The target is a bacterial endonuclease.

Target sequence: MPFHVYILRSESTNRFYIGQTQDLEERLVYHNANYSKSLRNRGPWHLVYKQGYSTRVEAVRRERQIKSWKDRDMIERLVRASR

Starting antibody Fv, numbered sequentially along each chain: VH: QVQLQQSGAELVKPGASVKLSCKASGYTFTSYYMYWVKQRPGQGLEWIGEINPKNGYTNFNEKFKSKATLTVDKSSSTAYMQLSSLTSEDSAVYYCTRNGKIDYWGQGTLVTVSA VL: DIQMTQSPASLSVSVGETVTITCRASENVLATLAWYQQKQGKSPQLLVYAARFLADGVPSRFSGSGSGTQYSLKINSLQSEDFGSYYCQHSLLLRWTFGGGTKLEIK

Predicted starting complex, target first:
């Protein structure tokens, strides 16, 4: 399952980030890099959820579904259930 | 100035419970997870669990799920850890910590379980 | 659970030397690795997060590297204040595990 939907949690803002990727480690390094130098740099980021998919279409659909959740509590429930 | 001030040392008997406190100041208490860490004398570190002070949600190291209970009091910006059914294995220093690009740690609370 | 094997357990070195401490995970931890320093009688302090990024205020003589199952902390030009214990820790999927530690002593 080469495609992953993932959720990161910021230790500096307590916010979630949802994405999809074929290279989860590279993506985590990217999110933690201080490349922007802006006030929007919200690292450190922790990986709190991942799910593999056979196709990019499936991963993108799941990513969009999770992003459509307006309630942080729904994301937190997903993270807790996946443990 | 961020500070985590922990409660004083505890001397307790086997089978009892103890409740440790960690008072936070210098930041918005509900904006950061609070973590608890155990260190036995001369030994390394063990993660116990975390709590989100905003909603009270917790995550635990499976080893500590039946041993530790984490709570917060938002009005006093204080996190608590209760340890139950104490044994000599629970004798340790316990830290609270708030992570970020700079982490902050309490000074530690020594718990000694002795007959 | 993912086991973290840290080596060496102790190391005796002189000021000015370069030190490398290693940490091996039993599974891929996806660069979710942190390094902590603990001086005797003090609380731990974060040095490195996400394998390679320095925490704020950490001197540039510290560097982290690695990926997958193998990670390293390097201290260039060791200073007297660098002696103490060092711990690696992965945080993959909220399953935090510390390595056994490395005690760094003056020769």
């Amino acid at each position: 399952m080469p495609f992953h939907v993932y959720i990161l949690r910021s230790e500096s803002t307590n916010r979630f980030y949802i994405g999809q990727t074929q290279d989860l480690e590279e993506r985590l390094v990217y999110h933690n890099a201080n490349y922007s130098k802006s006030l929007r740099n919200r690292g450190p980021w922790h990986l709190v959820y991942k799910q593999g998919y056979s196709t990019r279409v499936e991963a993108v659909r799941r990513e969009r579904q999770i992003k459509s959740w307006k309630d942080r509590d729904m994301i937190e429930r997903l993270v807790r259930a996946s443990r | 100035q961020v500070q985590l001030q922990q409660s004083g040392a505890e001397l307790v008997k086997p089978g009892a419970s103890v409740k440790l406190s960690c008072k936070a100041s210098g930041y918005t208490f509900t904006s950061y997870y609070m973590y608890w860490v155990k260190q036995r004398p001369g030994q390394g570190l063990e993660w116990i669990g975390e709590i989100n002070p905003k909603n009270g949600y917790t995550n635990f190291n499976e080893k500590f799920k039946s041993k530790a209970t984490l709570t917060v009091d938002k009005s006093s910006s204080t996190a608590y850890m209760q340890l139950s059914s104490l044994t000599s294995e629970d004798s340790a220093v316990y830290y609270c910590t708030r992570n970020g690009k700079i982490d902050y740690w309490g000074q530690g609370t020594l718990v000694t379980v002795s007959a | 659970d993912i086991q973290m094997t840290q080596s060496p357990a102790s190391l005796s070195v002189s000021v000015g030397e370069t030190v490398t401490i290693t940490c091996r995970a039993s599974e891929n931890v996806l660069a979710t690795l942190a390094w902590y320093q603990q001086k005797q009688g003090k609380s731990p302090q974060l040095l490195v997060y996400a394998a390679r990024f320095l925490a704020d205020g950490v001197p540039s003589r510290f560097s982290g590297s690695g990926s997958g199952t193998q990670y390293s902390l390097k201290i260039n030009s060791l200073q007297s204040e660098d002696f103490g214990s060092y711990y690696c820790q992965h945080s993959l999927l909220l399953r935090w595990t510390f390595g056994g530690g490395t005690k760094l002593e003056i020769k």

The structures and binding effects described here, however plausible, are computed rather than measured.

## Design 1

The light-chain swaps T32D/L92M are strongly disfavored by the calculation, so the starting antibody remains the parent. T32 in CDR-L1 only grazes target L28, as L92 in CDR-L3 does target L47. The variant cannot be placed reliably on the target, leaving no new contacts to interpret. A charged aspartate beside a leucine may be costly, but its effect cannot be separated from the methionine's.

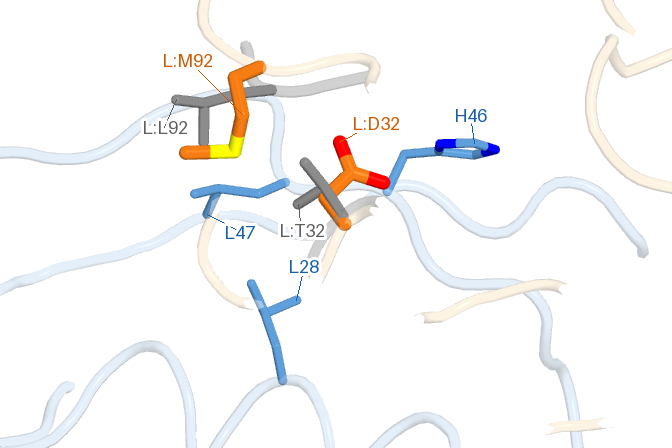
Light-chain T32D/L92M is overlaid on the parent's pose near target L28, H46 and L47, with old side chains gray, new ones orange and target residues blue. The close-ups each come from a single predicted structure, whose polar contacts are dashed; the discussion ignores those that don't recur across predictions.

## Design 2

With heavy-chain N55S and light-chain F53Y, predicted binding is essentially unchanged, and the parent is kept. In CDR-H2, serine hydrogen-bonds to target E76 just as asparagine does. In CDR-L2, tyrosine preserves the ring's packing against target V29, N32 and A33 and adds a hydrogen bond to the V29 backbone. An extra hydrogen bond need not help, since both partners must give up water to form it.

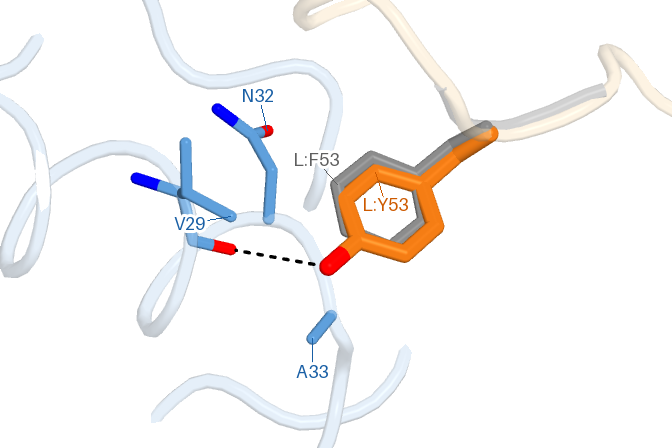
Light-chain F53Y is shown with target V29, N32 and A33.

## Design 3

Heavy-chain Y33N/K101R is predicted to strengthen binding. In CDR-H1, Y33 lies against target R9 and hydrogen-bonds to R72 and E76, whereas the shorter asparagine bonds to target N14 instead. In CDR-H3, K101 has no lasting partner, but arginine rests against target N41, perhaps helped by its broad, flat guanidinium group. Either swap could account for the gain, and both pass into the new parent.

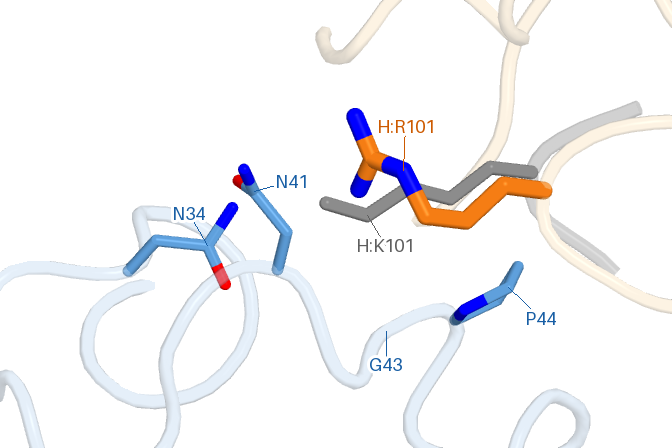
Heavy-chain K101R appears beside target N34, N41, G43 and P44.

## Design 4

Computed binding goes down sharply with light-chain L30S/L93S, and the parent stands. L30 in CDR-L1 covers target L24 and E25, while serine reaches only E25. At position 93 in CDR-L3, serine keeps the backbone-to-backbone hydrogen bond with target L47 but loses leucine's packing along L47, V48, Y49 and K50. Light-chain T32 and L92 settle against target L47, apparently without making up for the lost nonpolar surface.

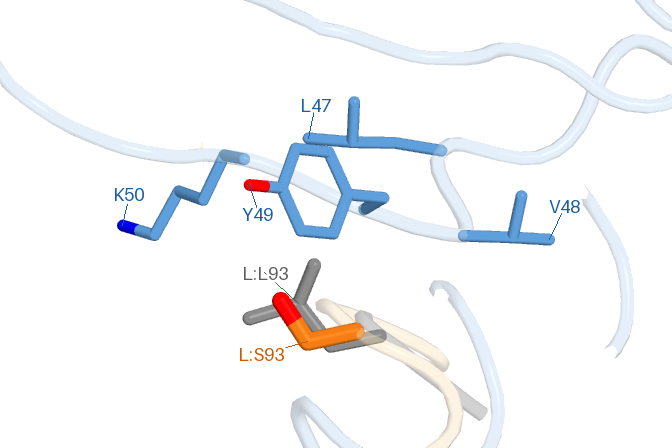
Light-chain L93S is drawn with target L47, V48, Y49 and K50.

## Design 5

The modelled interface deteriorates markedly with light-chain T32I/Y49M, and neither swap is kept. Isoleucine meets target L28 as threonine does. Framework Y49 spans target N32 and P44, but methionine retains only P44. Although light-chain L30 and L92 gain packing on target L28 and L47, respectively, losing the aromatic ring or enlarging position 32 may cost more.

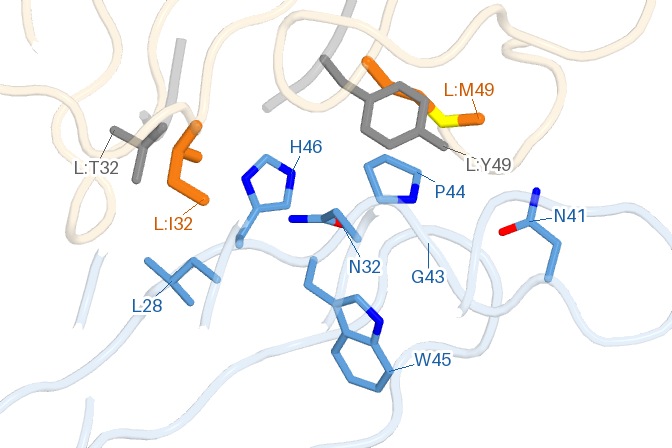
Light-chain T32I/Y49M is shown among target residues including L28, N32 and P44.

## Design 6

Light-chain T32V/Y49W is predicted to weaken binding greatly and is discarded. Valine only brushes target L28, while tryptophan keeps tyrosine's contacts with target N32 and P44. Farther away, heavy-chain N52 and F60 lose their hydrogen bonds to target E76 and R83, and heavy-chain R101 leaves target N41. These distant losses suggest that a changed light-chain fit can shift the whole antibody.

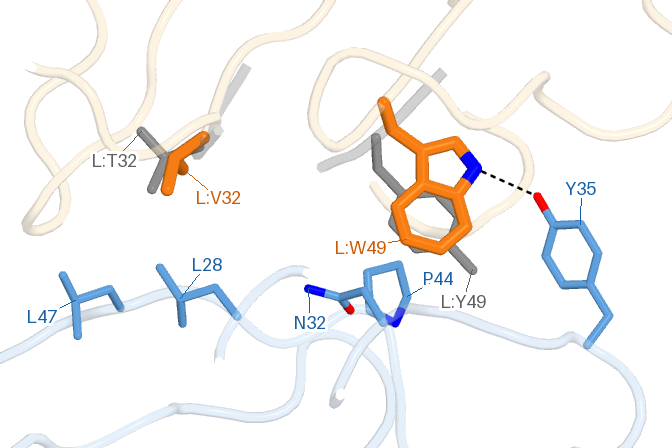
Light-chain T32V/Y49W appears with target L28, N32, Y35, P44 and L47.

## Design 7

Predicted binding is reduced by light-chain R52K/L93F, so the parent stays. R52 in CDR-L2 lies against target V29, which lysine scarcely reaches. Phenylalanine at 93 keeps the backbone hydrogen bond and the packing from target L47 to K50. Other contacts rearrange, however: light-chain L30 leaves target E25, and light-chain L94 loses its backbone bond to target R83. The larger ring may fit less well, or the lysine may be responsible.

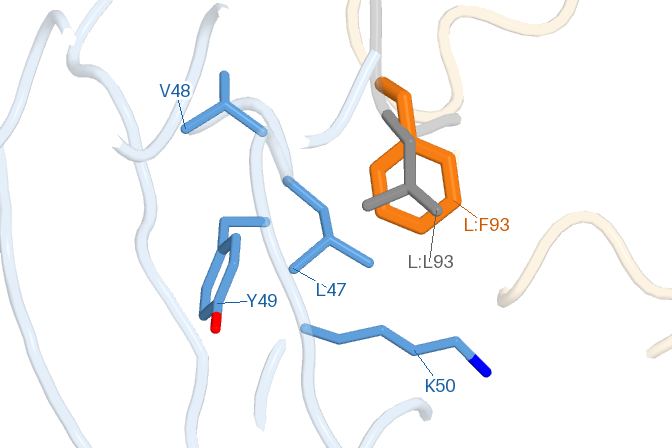
Light-chain L93F is shown along target L47, V48, Y49 and K50.

## Design 8

The calculation strongly disfavors light-chain F53L/L94P, which is dropped. Leucine at 53 holds target N32 but loses the ring's contacts with V29 and A33. Proline at 94 in CDR-L3 still touches target V48 and R83, yet the backbone hydrogen bond to R83 disappears, consistent with proline's constrained backbone and missing amide hydrogen. Heavy-chain F60 also loses its bond to that arginine, so both swaps are plausible contributors.

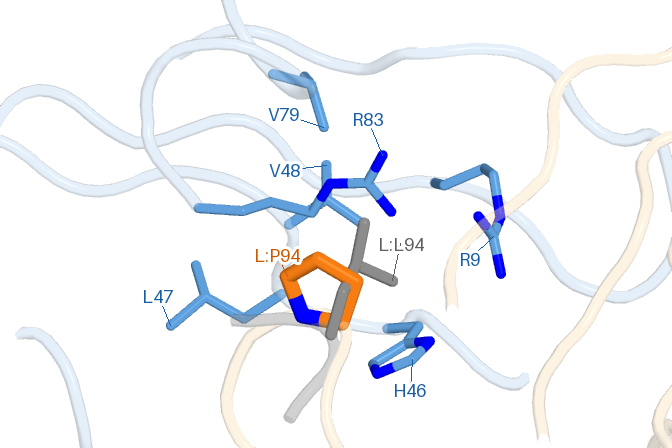
Light-chain L94P is drawn with target residues including V48, V79 and R83.

## Design 9

Combining heavy-chain R101V with light-chain R52Y sends computed binding far down, and the parent is retained. The two arginines rest against target N41 and V29, respectively. Replacing them removes two long, positively charged side chains, but the variant has no dependable modelled position, so contacts cannot explain the result.

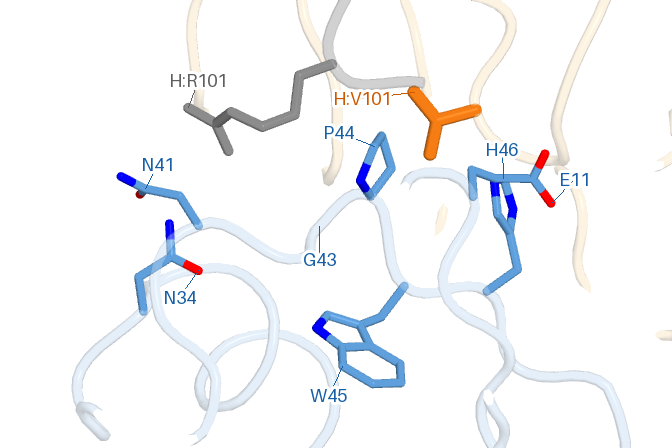
Heavy-chain R101V is superimposed on the parent's pose near target residues including N41, G43 and P44.

## Design 10

Light-chain R52L/L92H is predicted to weaken binding and is not carried forward. Leucine preserves the contact with target V29. Histidine, like the leucine it replaces, only skims target L47, and it also brushes K50. The backbone of light-chain A31 even gains a hydrogen bond to target E25. These contacts offer no clear reason for the decline.

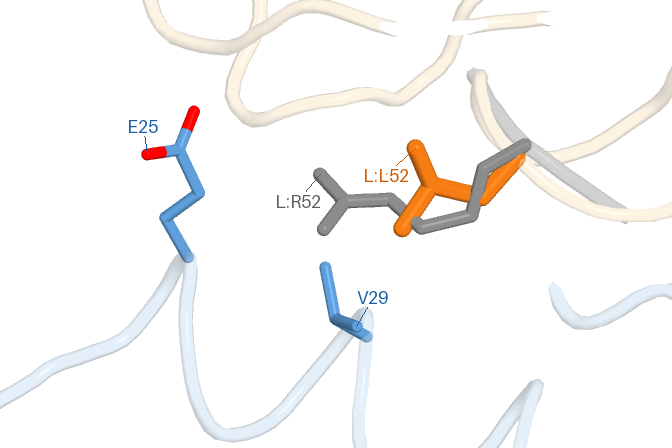
Light-chain R52L appears next to target E25 and V29.

## Design 11

The modelled interface improves with heavy-chain Y32N/N33R. Position 32 in CDR-H1 trades packing on target S12 for a hydrogen bond to the backbone of target E11. Arginine at 33 keeps the bond to target N14, lies against R9 and N14, and forms a salt bridge with E76. Heavy-chain N52 and Y57 also gain hydrogen bonds to target N14 and D73, respectively.

This polar network seems to outweigh two close approaches of like charges, heavy-chain R33 to target R9 and heavy-chain K54 to target R72. Both swaps enter the new parent, with their separate contributions unknown.

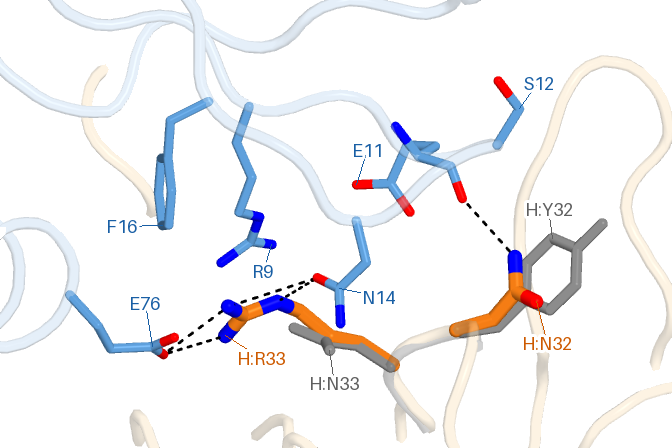
Heavy-chain Y32N/N33R is shown with target R9, E11, S12, N14, F16 and E76.

## Design 12

Heavy-chain T30P with light-chain F53D greatly reduces predicted binding, leaving the parent in place. T30 in CDR-H1 hardly meets target N14, whereas F53 covers target V29, N32 and A33. No trustworthy arrangement emerges for the variant. Aspartate is probably a poor match for that largely nonpolar helix surface, though proline could also distort the heavy-chain loop.

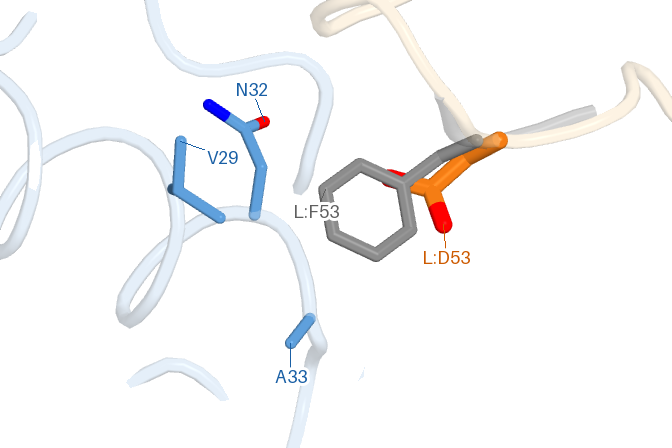
Light-chain F53D is overlaid on the parent's pose beside target V29, N32 and A33.

## Design 13

Computed binding falls steeply with heavy-chain Y57D and light-chain F53L, and both are set aside. Y57 in CDR-H2 hydrogen-bonds to target D73 and lies across D73, E76 and R80. Aspartate replaces this with a salt bridge to target R80, at the price of approaching the negative E76. Leucine at 53 again loses target V29, and heavy-chain T58 and F60 lose backbone bonds to target R80 and R83. A new salt bridge must be weighed against its neighboring charges and the contacts it displaces.

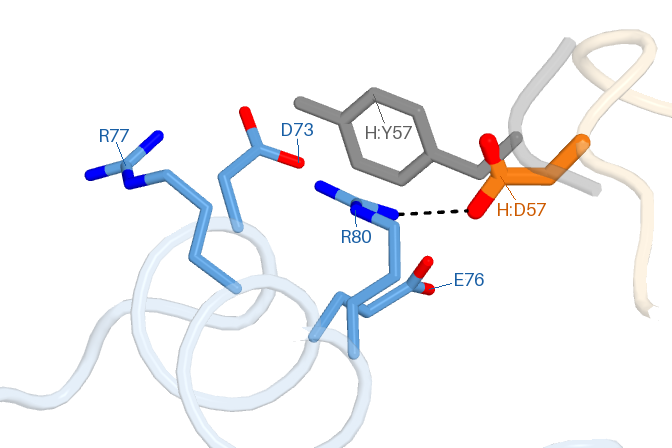
Heavy-chain Y57D is drawn with target D73, E76, R77 and R80.

## Design 14

Heavy-chain Y57E/N59W is disfavored by the calculation, so the parent continues. Glutamate, like aspartate, gives up the tyrosine's contacts and pairs with target R80 while sitting close to E76. Also in CDR-H2, tryptophan exchanges asparagine's hydrogen bond to target R83 for wider packing over V79, R80 and R83. Both designs with an acid at 57 fare poorly, suggesting that this mixed-charge helix prefers a neutral ring, although each carries a second swap.

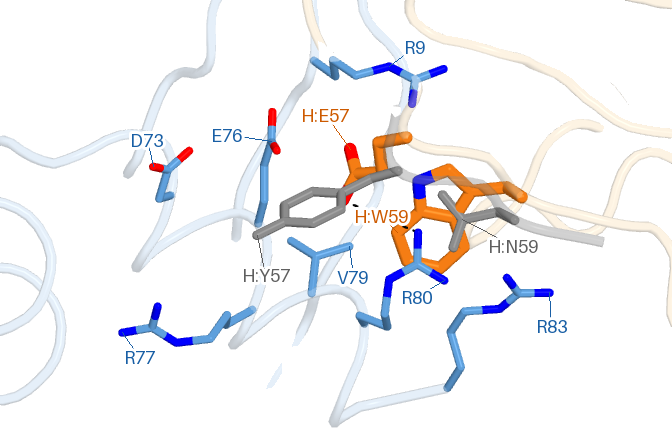
Heavy-chain Y57E/N59W appears among target residues including E76, V79, R80 and R83.

## Design 15

Computed binding goes up with heavy-chain N99I and light-chain T32S, and this design becomes the parent. Isoleucine in CDR-H3 rests against target E11, as asparagine does. Serine loosens the contact with target L28 and just grazes L47, while light-chain S91 loses a hydrogen bond to target H46. The contacts do not explain the gain, though isoleucine may be easier to bury than a polar amide.

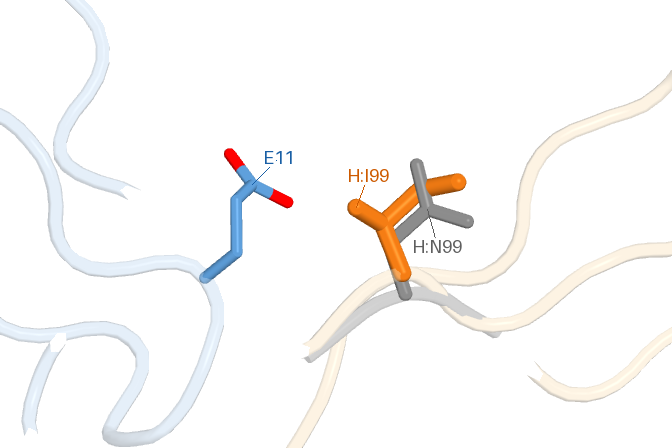
Heavy-chain N99I is shown beside target E11.

## Design 16

With light-chain F53L/L93I, predicted binding is reduced, and the parent is kept. Isoleucine at 93 preserves the backbone bond and the packing from target L47 to K50, and light-chain R95 gains a hydrogen bond to the backbone of target R83. Leucine at 53 loses target V29 and A33. All three designs containing F53L lose V29 and fare worse, which points to the ring's value without isolating it.

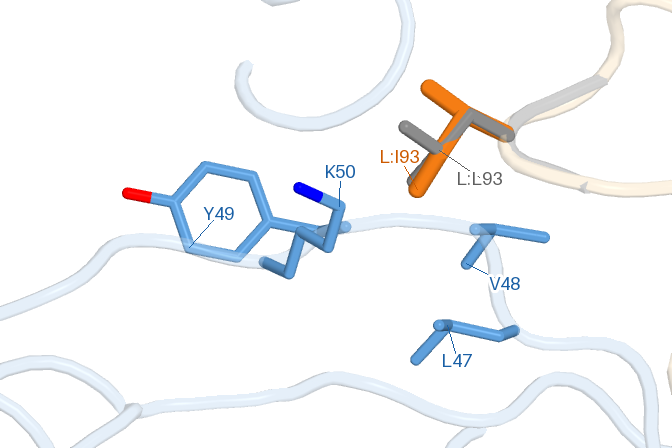
Light-chain L93I is drawn alongside target L47, V48, Y49 and K50.

## Design 17

Heavy-chain Y35Q/N59S leaves predicted binding about the same and is not adopted. Y35 in CDR-H1 hydrogen-bonds to target R9 and E11, both of which glutamine hardly reaches. Serine at 59 replaces packing on target R83 with a hydrogen bond, and the backbone of heavy-chain R101 gains one to target S12, while that of heavy-chain T58 loses one to target R80. The gains and losses may roughly cancel.

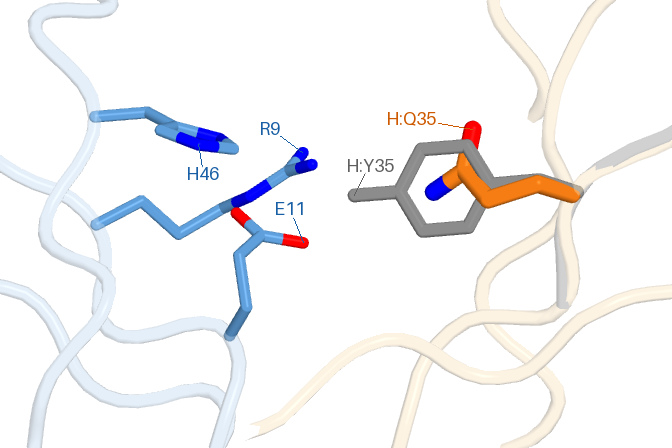
Heavy-chain Y35Q appears with target R9, E11 and H46.

## What the predictions favor

Design 15 is the best overall and is predicted to bind far better than the starting antibody. It carries heavy-chain Y32N/Y33R/N99I/K101R and light-chain T32S.

Final sequence: VH: QVQLQQSGAELVKPGASVKLSCKASGYTFTSNRMYWVKQRPGQGLEWIGEINPKNGYTNFNEKFKSKATLTVDKSSSTAYMQLSSLTSEDSAVYYCTRIGRIDYWGQGTLVTVSA VL: DIQMTQSPASLSVSVGETVTITCRASENVLASLAWYQQKQGKSPQLLVYAARFLADGVPSRFSGSGSGTQYSLKINSLQSEDFGSYYCQHSLLLRWTFGGGTKLEIK

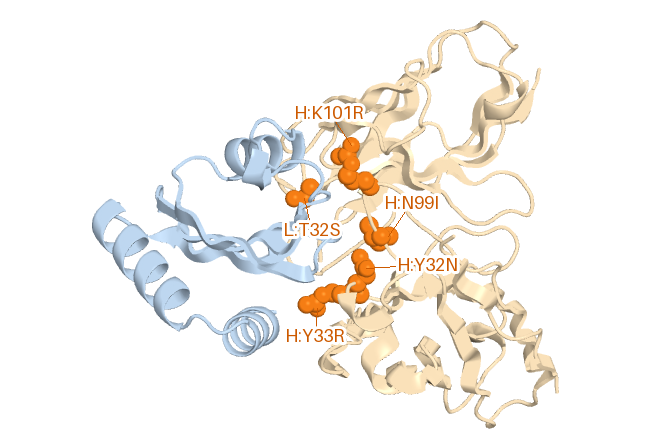
The final complex shows the target in pale blue and the antibody in pale orange, with side chains that differ from the start as orange spheres.

Because every design pairs two swaps, preferences at single positions are inferences. On the heavy chain, the predictions favor a polar network around target R9, E11, N14 and E76. Heavy-chain N32 and N52 supply hydrogen-bonding amides, while R33 and E50 supply salt bridges. Heavy-chain Y57 lays a neutral ring along the charged target helix, and the favored CDR-H3 has a nonpolar isoleucine at 99 and a long arginine at 101. Heavy-chain positions 35, 55 and 59 appear to tolerate the smaller polar residues tried.

On the light chain, the predictions favor well-fitted nonpolar packing: leucine at 30 against target L24, aromatic rings at 49 and 53 around target N32, and leucine at 93 along the target strand from L47 to K50. Backbone hydrogen bonds from light-chain L93 and L94 accompany this packing. The best design also keeps light-chain R52 and a small hydroxyl side chain at light-chain position 32.

The calculations argue against acids at heavy-chain 57 or light-chain 32 and 53, serines at light-chain 30 and 93, proline at light-chain 94, methionine or tryptophan at light-chain 49, and loss of the ring at light-chain 53. Overall, they favor extending the heavy-chain polar network while preserving the light-chain leucines and aromatic rings.